# Reshaping a helical minibinder against a Straboviridae macro domain

The starting design is a 65-residue minibinder that lays two helices across a macro domain-containing protein from Straboviridae. Every structure here is computed, and every outcome reflects a model's assessment of the interface rather than a measurement.

The target: MIIKEIDGDIVQLFREGNKIAHGCNCFHTMGAGVAGQLAKAFPGILKADKTHWPKGDLSKLGNYGSYYKHDAGYCFNLYTQYEPGPNVDYGAIANSFSKLNEMYVTTYSTPEIYIPKIGAGIAGGDWDIISKLINAVTPNLDIIVVNYKAY

The starting binder: MKVTKEEAKELLKIFKKSYDNKKESFKERREEAGGKDPAFYDYADKVIDLQYKQAKNIFKKLIEQ

Backbone model:
């Protein structure tokens, strides 16, 4: 569940060895927002997206992919919308976070995972709804919401 | 920040509406394709139904606790 909200930089948090997650479309585009910043700094994030599923494959929707960089951390690509743009899919948010949570159901530790406000920016979603969806499906995750703040 | 049973019921309604809209959108795409690529649209219908069932089951479990 969401346990706190911080000011920070999700790209830097990944570089520092943390687990992060972000929202993705199903069409291999990471040109804008947090996804764009991550793909620019770490091209392997987009490469992992392209490796697992064909462009436009509907089976991505409501799933997630993972990317590990040995000198950084884990990045989870959550497929929270089908097409790019203001196309948030609340069911895909619930399904993708539930599947991520299932990876940790049997562990005795609860991982910290840093996220932006997934679905609320370019995707056009209501964060009050999205935060409740996330909390409903992530009892085995400690989620930290990151708001970008320039120093 | 635990979700209440009443909040889970409201989320289920929002969720159902989102999936109904997606099914209608893909029905329209199939019609616009004019009979081209029927295997893709048959697959899309099955995937959308499966995704709905998966997410619905999550919220049903929360309501029925």
């Amino acid at each position: 569940m969401i346990i706190k909200e911080i000011d920070g930089d999700i790209v830097q948090l990944f570089r520092e060895g943390n687990k992060i997650a972000h929202g993705c479309n199903c069409f291999h585009t990471m040109g804008a927002g947090v996804a764009g910043q991550l793909a620019k700094a770490f091209p392997g994030i987009l490469k992992a997206d392209k490796t697992h599923w064909p462009k436009g494959d509907l089976s991505k929707l409501g799933n997630y992919g993972s990317y590990y960089k040995h000198d950084a951390g884990y990045c989870f690509n959550l497929y929270t919308q089908y097409e790019p743009g203001p196309n948030v899919d609340y069911g895909a948010i619930a399904n993708s976070f539930s599947k991520l949570n299932e990876m940790y159901v049997t562990t005795y530790s609860t991982p910290e995972i840093y996220i932006p406000k997934i679905g609320a920016g370019i995707a056009g979603g209501d964060w009050d709804i999205i935060s409740k969806l996330i909390n409903a499906v992530t009892p085995n995750l400690d989620i930290i919401v990151v708001n970008y703040k320039a120093y | 920040m635990k979700v209440t049973k009443e909040e889970a019921k409201e989320l289920l309604k929002i969720f159902k509406k989102s999936y109904d809209n997606k099914k209608e959108s893909f029905k329209e795409r199939r019609e616009e394709a004019g009979g081209k690529d029927p295997a893709f649209y048959d697959y899309a219908d099955k995937v959308i139904d499966l995704q709905y069932k998966q997410a619905k089951n999550i919220f049903k479990k929360l309501i029925e606790q």

The first helix runs from the target's Lys132 and Leu133, past Tyr90 and Gly91, to Tyr82 and Glu83. The second returns by way of the target's Leu58, Leu61 and Asn95. Each candidate makes one change to the template, the best design so far.

## Phenylalanine 59 to isoleucine

What does isoleucine here do to the complex? It is predicted to strengthen it. Phe59 packs against the target's Ala94 and Leu133, whereas isoleucine only grazes Leu133, and the binder's Ile58 now meets the target's Asn95. The smaller side chain may let the helix settle differently. This candidate becomes the template.

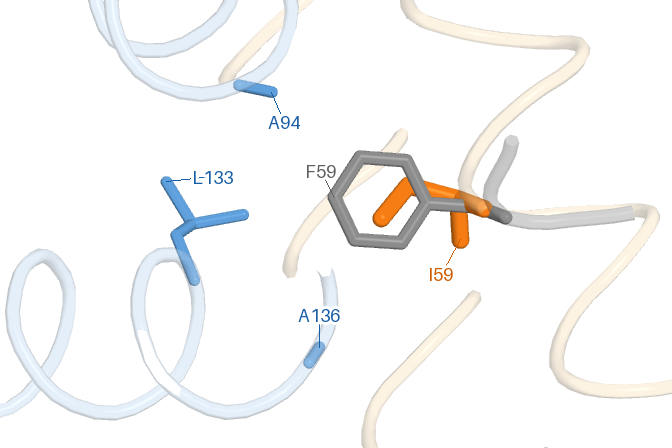
Phenylalanine 59 (old, gray) to isoleucine (new, orange), with the target's Ala94, Leu133 and Ala136 in blue. These views use one predicted model apiece and draw its polar contacts as dashes; only those that persist from model to model count as bonds in the text.

## Leucine 11 to isoleucine

Does this swap improve recognition of the target? No, predicted recognition worsens. Both side chains rest on the target's Leu133, so the contacts offer little explanation. Isoleucine branches closer to the backbone, which may suit this helix less.

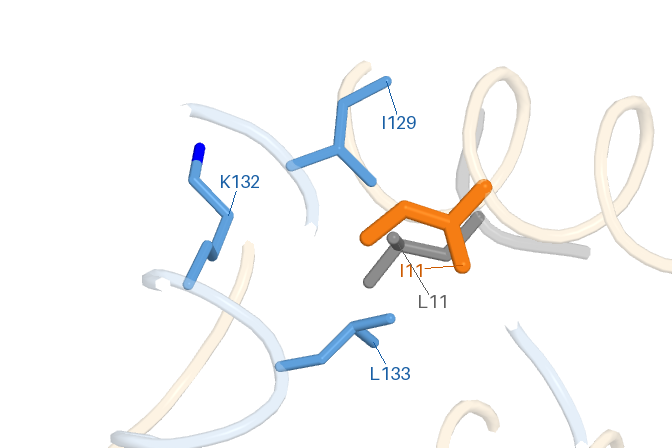
Leucine 11 to isoleucine, beside the target's Ile129, Lys132 and Leu133.

## Phenylalanine 15 to threonine

Is threonine better, worse or a tie? Far worse, the model predicts. In the template, Phe15 covers the target's Tyr90, Gly91 and Leu133, while threonine just brushes Gly91. Glycine leaves room for a flat ring, and a short polar side chain probably cannot fill it.

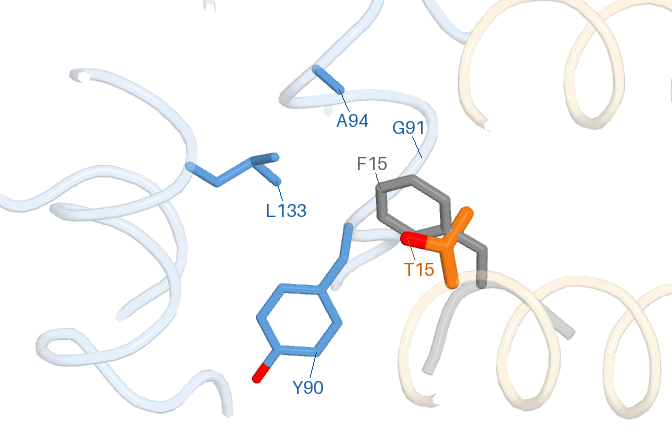
Phenylalanine 15 to threonine, with the target's Tyr90, Gly91, Ala94 and Leu133.

## Valine 47 to alanine

True or false: with alanine here, the binder falls behind the template? False; it is expected to bind about as well. Alanine still reaches the target's Leu58, so valine's extra bulk seems dispensable. With nothing gained, the template keeps valine.

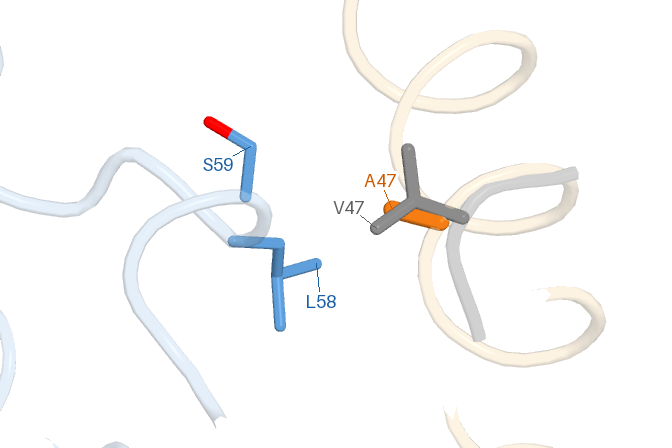
Valine 47 to alanine, near the target's Leu58 and Ser59.

## Phenylalanine 26 to leucine

Is leucine an improvement? No, it is a large regression in predicted binding. Phe26 lies against the target's Leu58 and Tyr82, but leucine holds no lasting contact. Being hydrophobic is apparently not enough without the ring's reach.

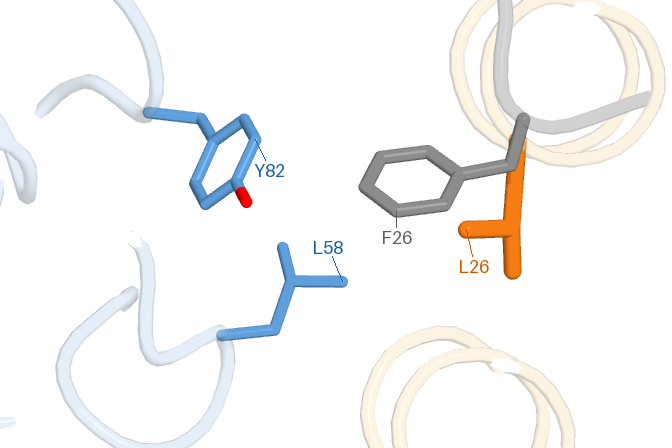
Phenylalanine 26 to leucine, facing the target's Leu58 and Tyr82.

## Glutamine 51 to asparagine

How does a shorter amide affect the complex? It weakens it in the prediction. Gln51 hydrogen bonds to the backbone of the target's Leu58 and Leu61 and packs against Leu61. One carbon shorter, asparagine loses these contacts, and its added hydrogen bond to the target's Asn95 seems a poor trade.

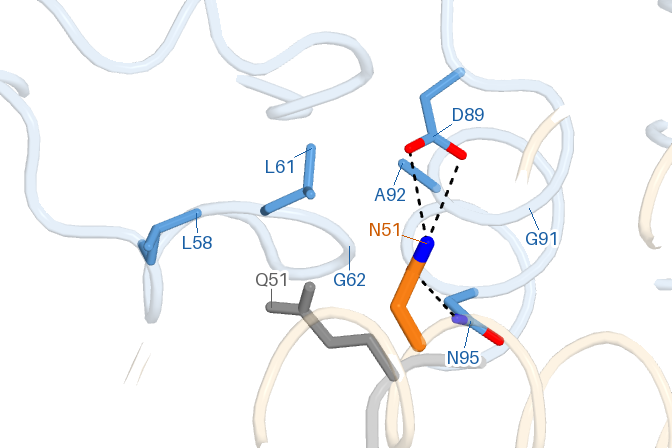
Glutamine 51 to asparagine, among target residues including Leu58, Leu61 and Asn95.

## Lysine 22 to asparagine

Does asparagine help the binder recognize its target? No, computed recognition drops sharply. Lys22 lies along the target's Leu61 and forms a salt bridge with Asp89. Asparagine keeps only a hydrogen bond to Asp89, suggesting that charge and length both matter.

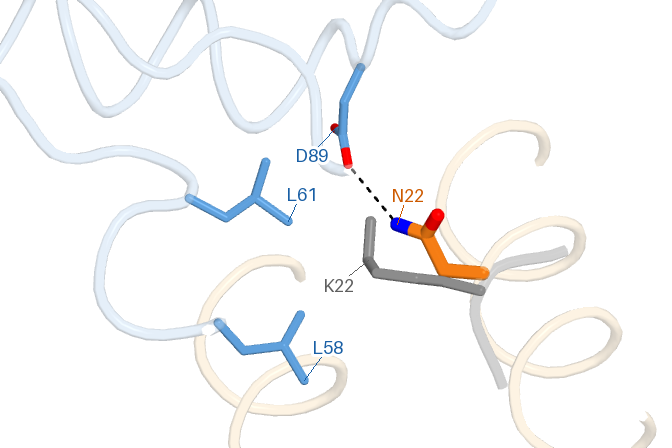
Lysine 22 to asparagine, with the target's Leu58, Leu61 and Asp89.

## Glutamine 51 to leucine

Does leucine fare better, worse or the same? Worse, by prediction. It packs against the target's Leu61, Gly91, Ala92 and Asn95, but its side chain cannot hydrogen bond to the backbone of Leu58 and Leu61. As with asparagine, other contacts do not appear to replace those bonds.

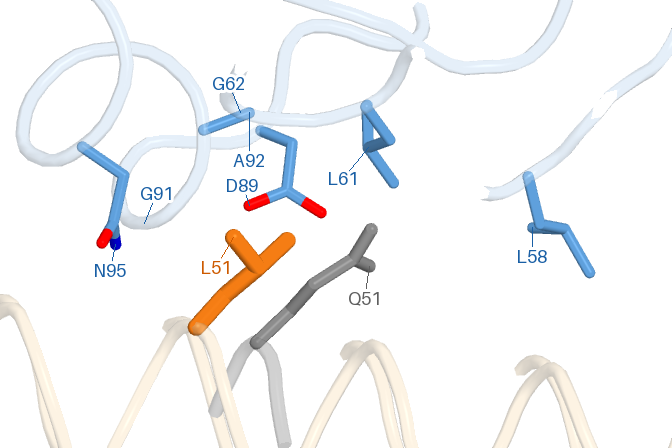
Glutamine 51 to leucine, with the target's Leu58, Leu61, Gly91, Ala92 and Asn95.

## Glutamate 7 to aspartate

Is it true that aspartate costs the binder some affinity? No, predicted binding holds about level. Glu7 hardly meets the target's Lys132 in this template, whereas aspartate packs against it and forms a salt bridge. Such a peripheral pairing may be worth little in water, and glutamate stays.

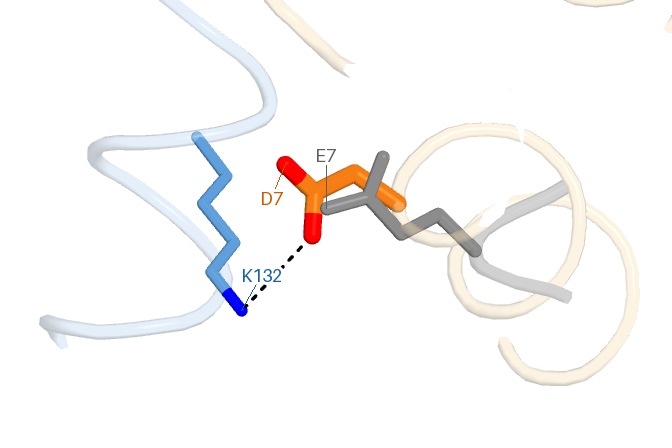
Glutamate 7 to aspartate, opposite the target's Lys132.

## Alanine 44 to phenylalanine

Does a ring here improve binding? No, the model expects a step backward. Ala44 only skims the target's Leu58, while phenylalanine packs on Leu58 and Tyr82. However, the binder shifts and its Phe26 loses those same partners, so the two rings probably compete for one patch.

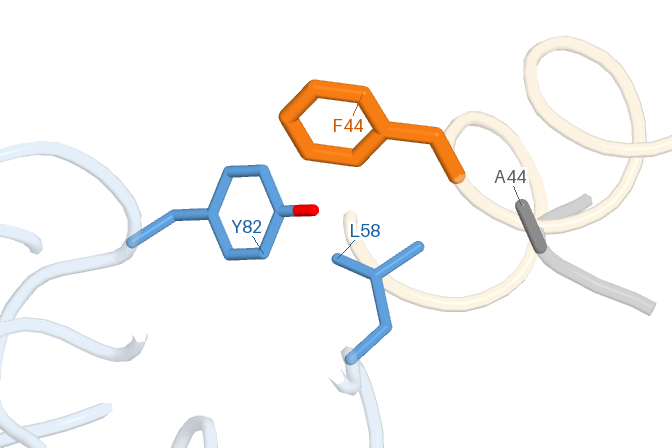
Alanine 44 to phenylalanine, by the target's Leu58 and Tyr82.

## Methionine 1 to glycine

What does trimming the first residue do to the complex? It is predicted to strengthen it. The binder's Met1 packs against the target's own Met1, whereas glycine lightly touches the target's Asn135, Ala136 and Pro139. These contacts do not explain the gain. Glycine joins Ile59 in the template.

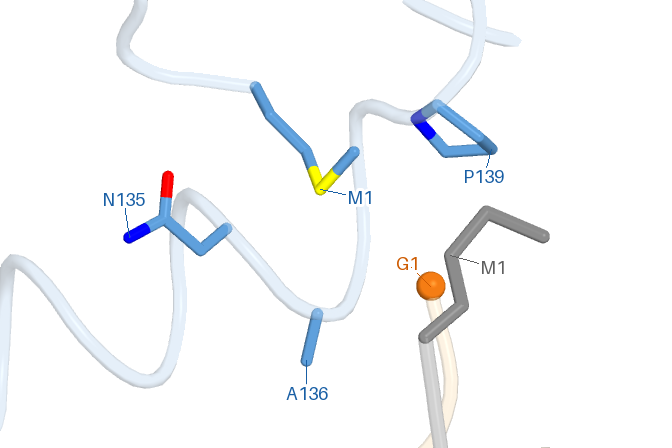
Methionine 1 to glycine, with the target's Met1, Asn135, Ala136 and Pro139.

## Phenylalanine 15 to aspartate

Does aspartate bring better recognition? No, modelled recognition declines. The ring's packing on the target's Tyr90, Gly91 and Leu133 disappears, and a negative charge arrives near the target's Asp89. Repulsion may contribute, but neutral threonine also suffers here, pointing to the missing ring as the shared cause.

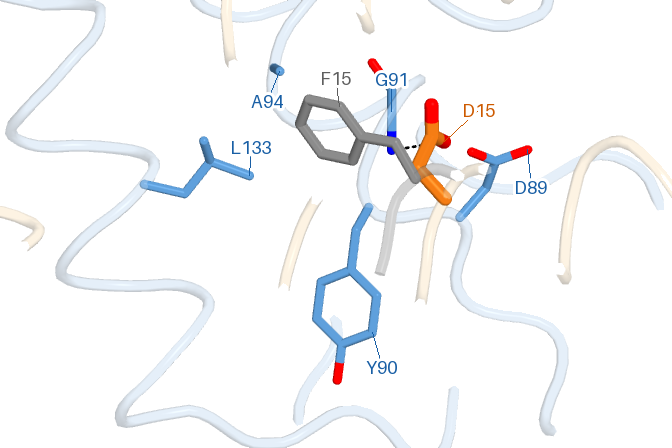
Phenylalanine 15 to aspartate, near the target's Asp89, Tyr90, Gly91 and Leu133.

## Lysine 22 to histidine

Does histidine win, lose or tie? It loses on predicted binding. It preserves lysine's packing on the target's Leu61, but a hydrogen bond replaces the salt bridge to Asp89. Histidine is mostly uncharged at neutral pH, so this result, like asparagine's, suggests that Asp89 prefers a positive partner.

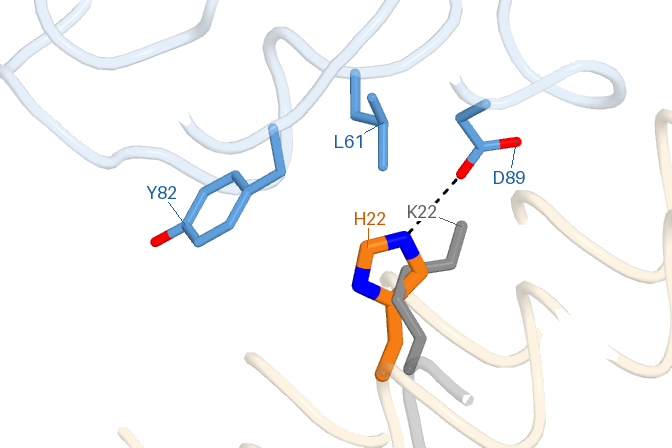
Lysine 22 to histidine, beside the target's Leu61, Tyr82 and Asp89.

## Serine 18 to glutamine

True or false: glutamine makes this a weaker binder than the template? False; it is predicted to bind better. Ser18 scarcely reaches the target's Asp89 and Tyr90. Glutamine hydrogen bonds to the backbone of Val88 and Tyr90 and packs on Tyr90, so its length likely puts unused polar groups within range. The template takes on Gln18.

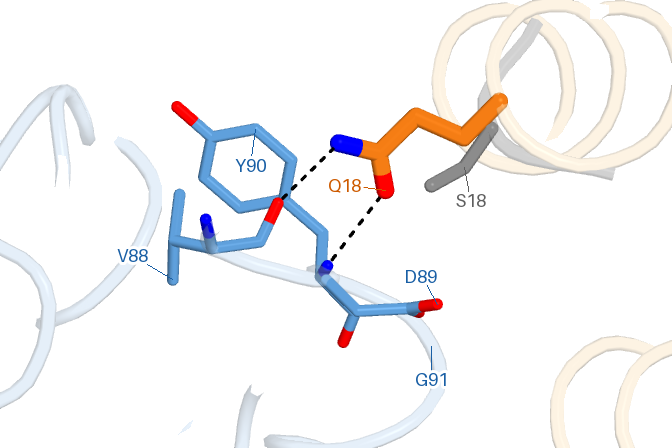
Serine 18 to glutamine, alongside the target's Val88, Asp89, Tyr90 and Gly91.

## Valine 47 to lysine

Is lysine a step forward? No, computed binding is neither better nor worse. Like valine and alanine, it packs on the target's Leu58, presumably using its carbon stem while the charge stays in water. Valine remains.

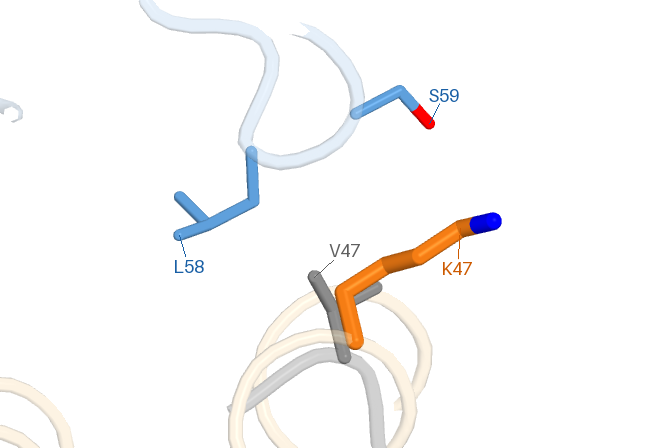
Valine 47 to lysine, next to the target's Leu58 and Ser59.

## Glutamine 51 to glycine

What happens to the complex without this side chain? It is expected to weaken. The binder's backbone still hydrogen bonds to the target's Asn95, but the links to Leu58 and Leu61 vanish. As with asparagine and leucine, the binder's Ile48 also leaves Leu58, suggesting that glutamine anchors this stretch of helix.

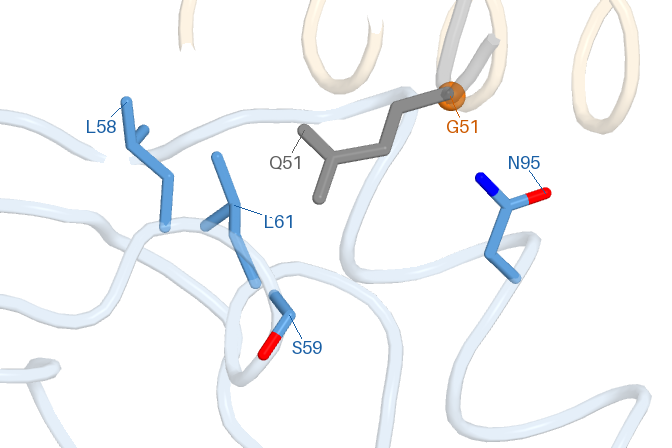
Glutamine 51 to glycine, with the target's Leu58, Ser59, Leu61 and Asn95.

## Isoleucine 58 to leucine

Does this swap sharpen recognition? No, predicted recognition is essentially unaffected. The binder's Ile58 rests on the target's Asn95, while leucine meets Ala94, Ser98 and Val137 instead. The two packing arrangements appear equivalent, and the template keeps isoleucine.

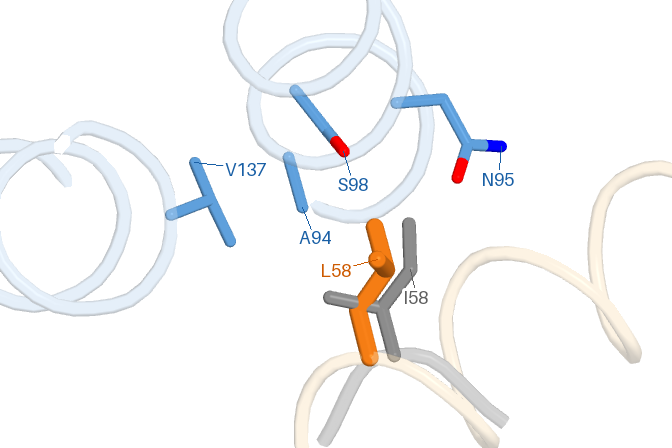
Isoleucine 58 to leucine, near the target's Ala94, Asn95, Ser98 and Val137.

## Lysine 60 to glutamate

Is reversing this charge better, worse or a tie? A predicted tie. Neither side chain makes sustained contact with the target, which probably explains the indifference. Lysine stays.

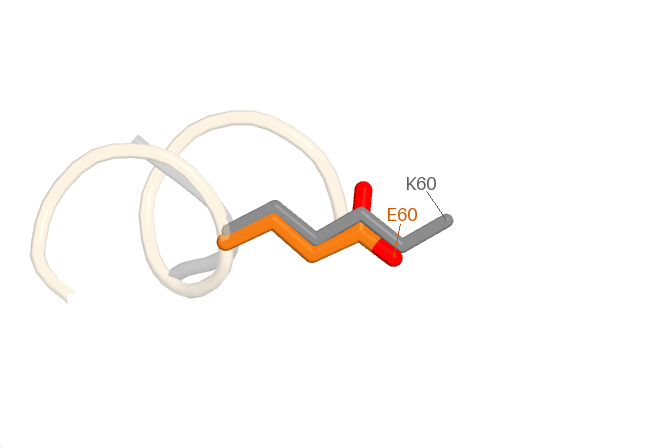
Lysine 60 to glutamate, with no target residue close enough to show.

## Phenylalanine 26 to leucine

Is it true that leucine binds less well, now that the template carries Gly1 and Gln18? True, according to the prediction, though the drop is smaller than before. Leucine again loses the ring's contacts with the target's Leu58 and Tyr82, so the template keeps Phe26.

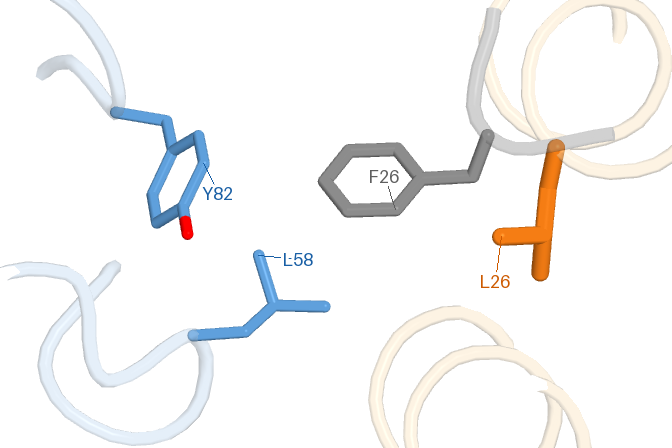
Phenylalanine 26 to leucine, with the target's Leu58 and Tyr82.

## What this target wants from a binder

The best design combines phenylalanine 59 to isoleucine, methionine 1 to glycine and serine 18 to glutamine. It is predicted to bind far better than the starting design, with a confidently modelled interface.

Its sequence: GKVTKEEAKELLKIFKKQYDNKKESFKERREEAGGKDPAFYDYADKVIDLQYKQAKNIIKKLIEQ

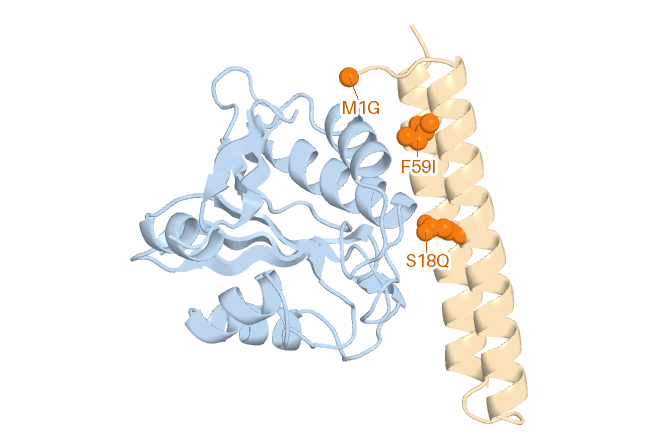
The final complex, with the target pale blue, the binder pale orange and the changed side chains as orange spheres.

The predictions favor two aromatic anchors on the binder: Phe15 over the target's Tyr90, Gly91 and Leu133, and Phe26 against Leu58 and Tyr82. They also favor long polar side chains, with glutamines at 18 and 51 reaching the target's loop backbone and a positive Lys22 pairing with its Asp89.

Elsewhere on the binder, the model prefers leucine to isoleucine at 11, isoleucine to phenylalanine at 59, and glycine to methionine at 1. Positions 7, 47, 58 and 60 tolerate the changes tried.

The predictions argue against shrinking either aromatic anchor, neutralizing Lys22, trading Gln51's hydrogen bonds for hydrophobic packing, or adding a ring at 44 that competes with Phe26.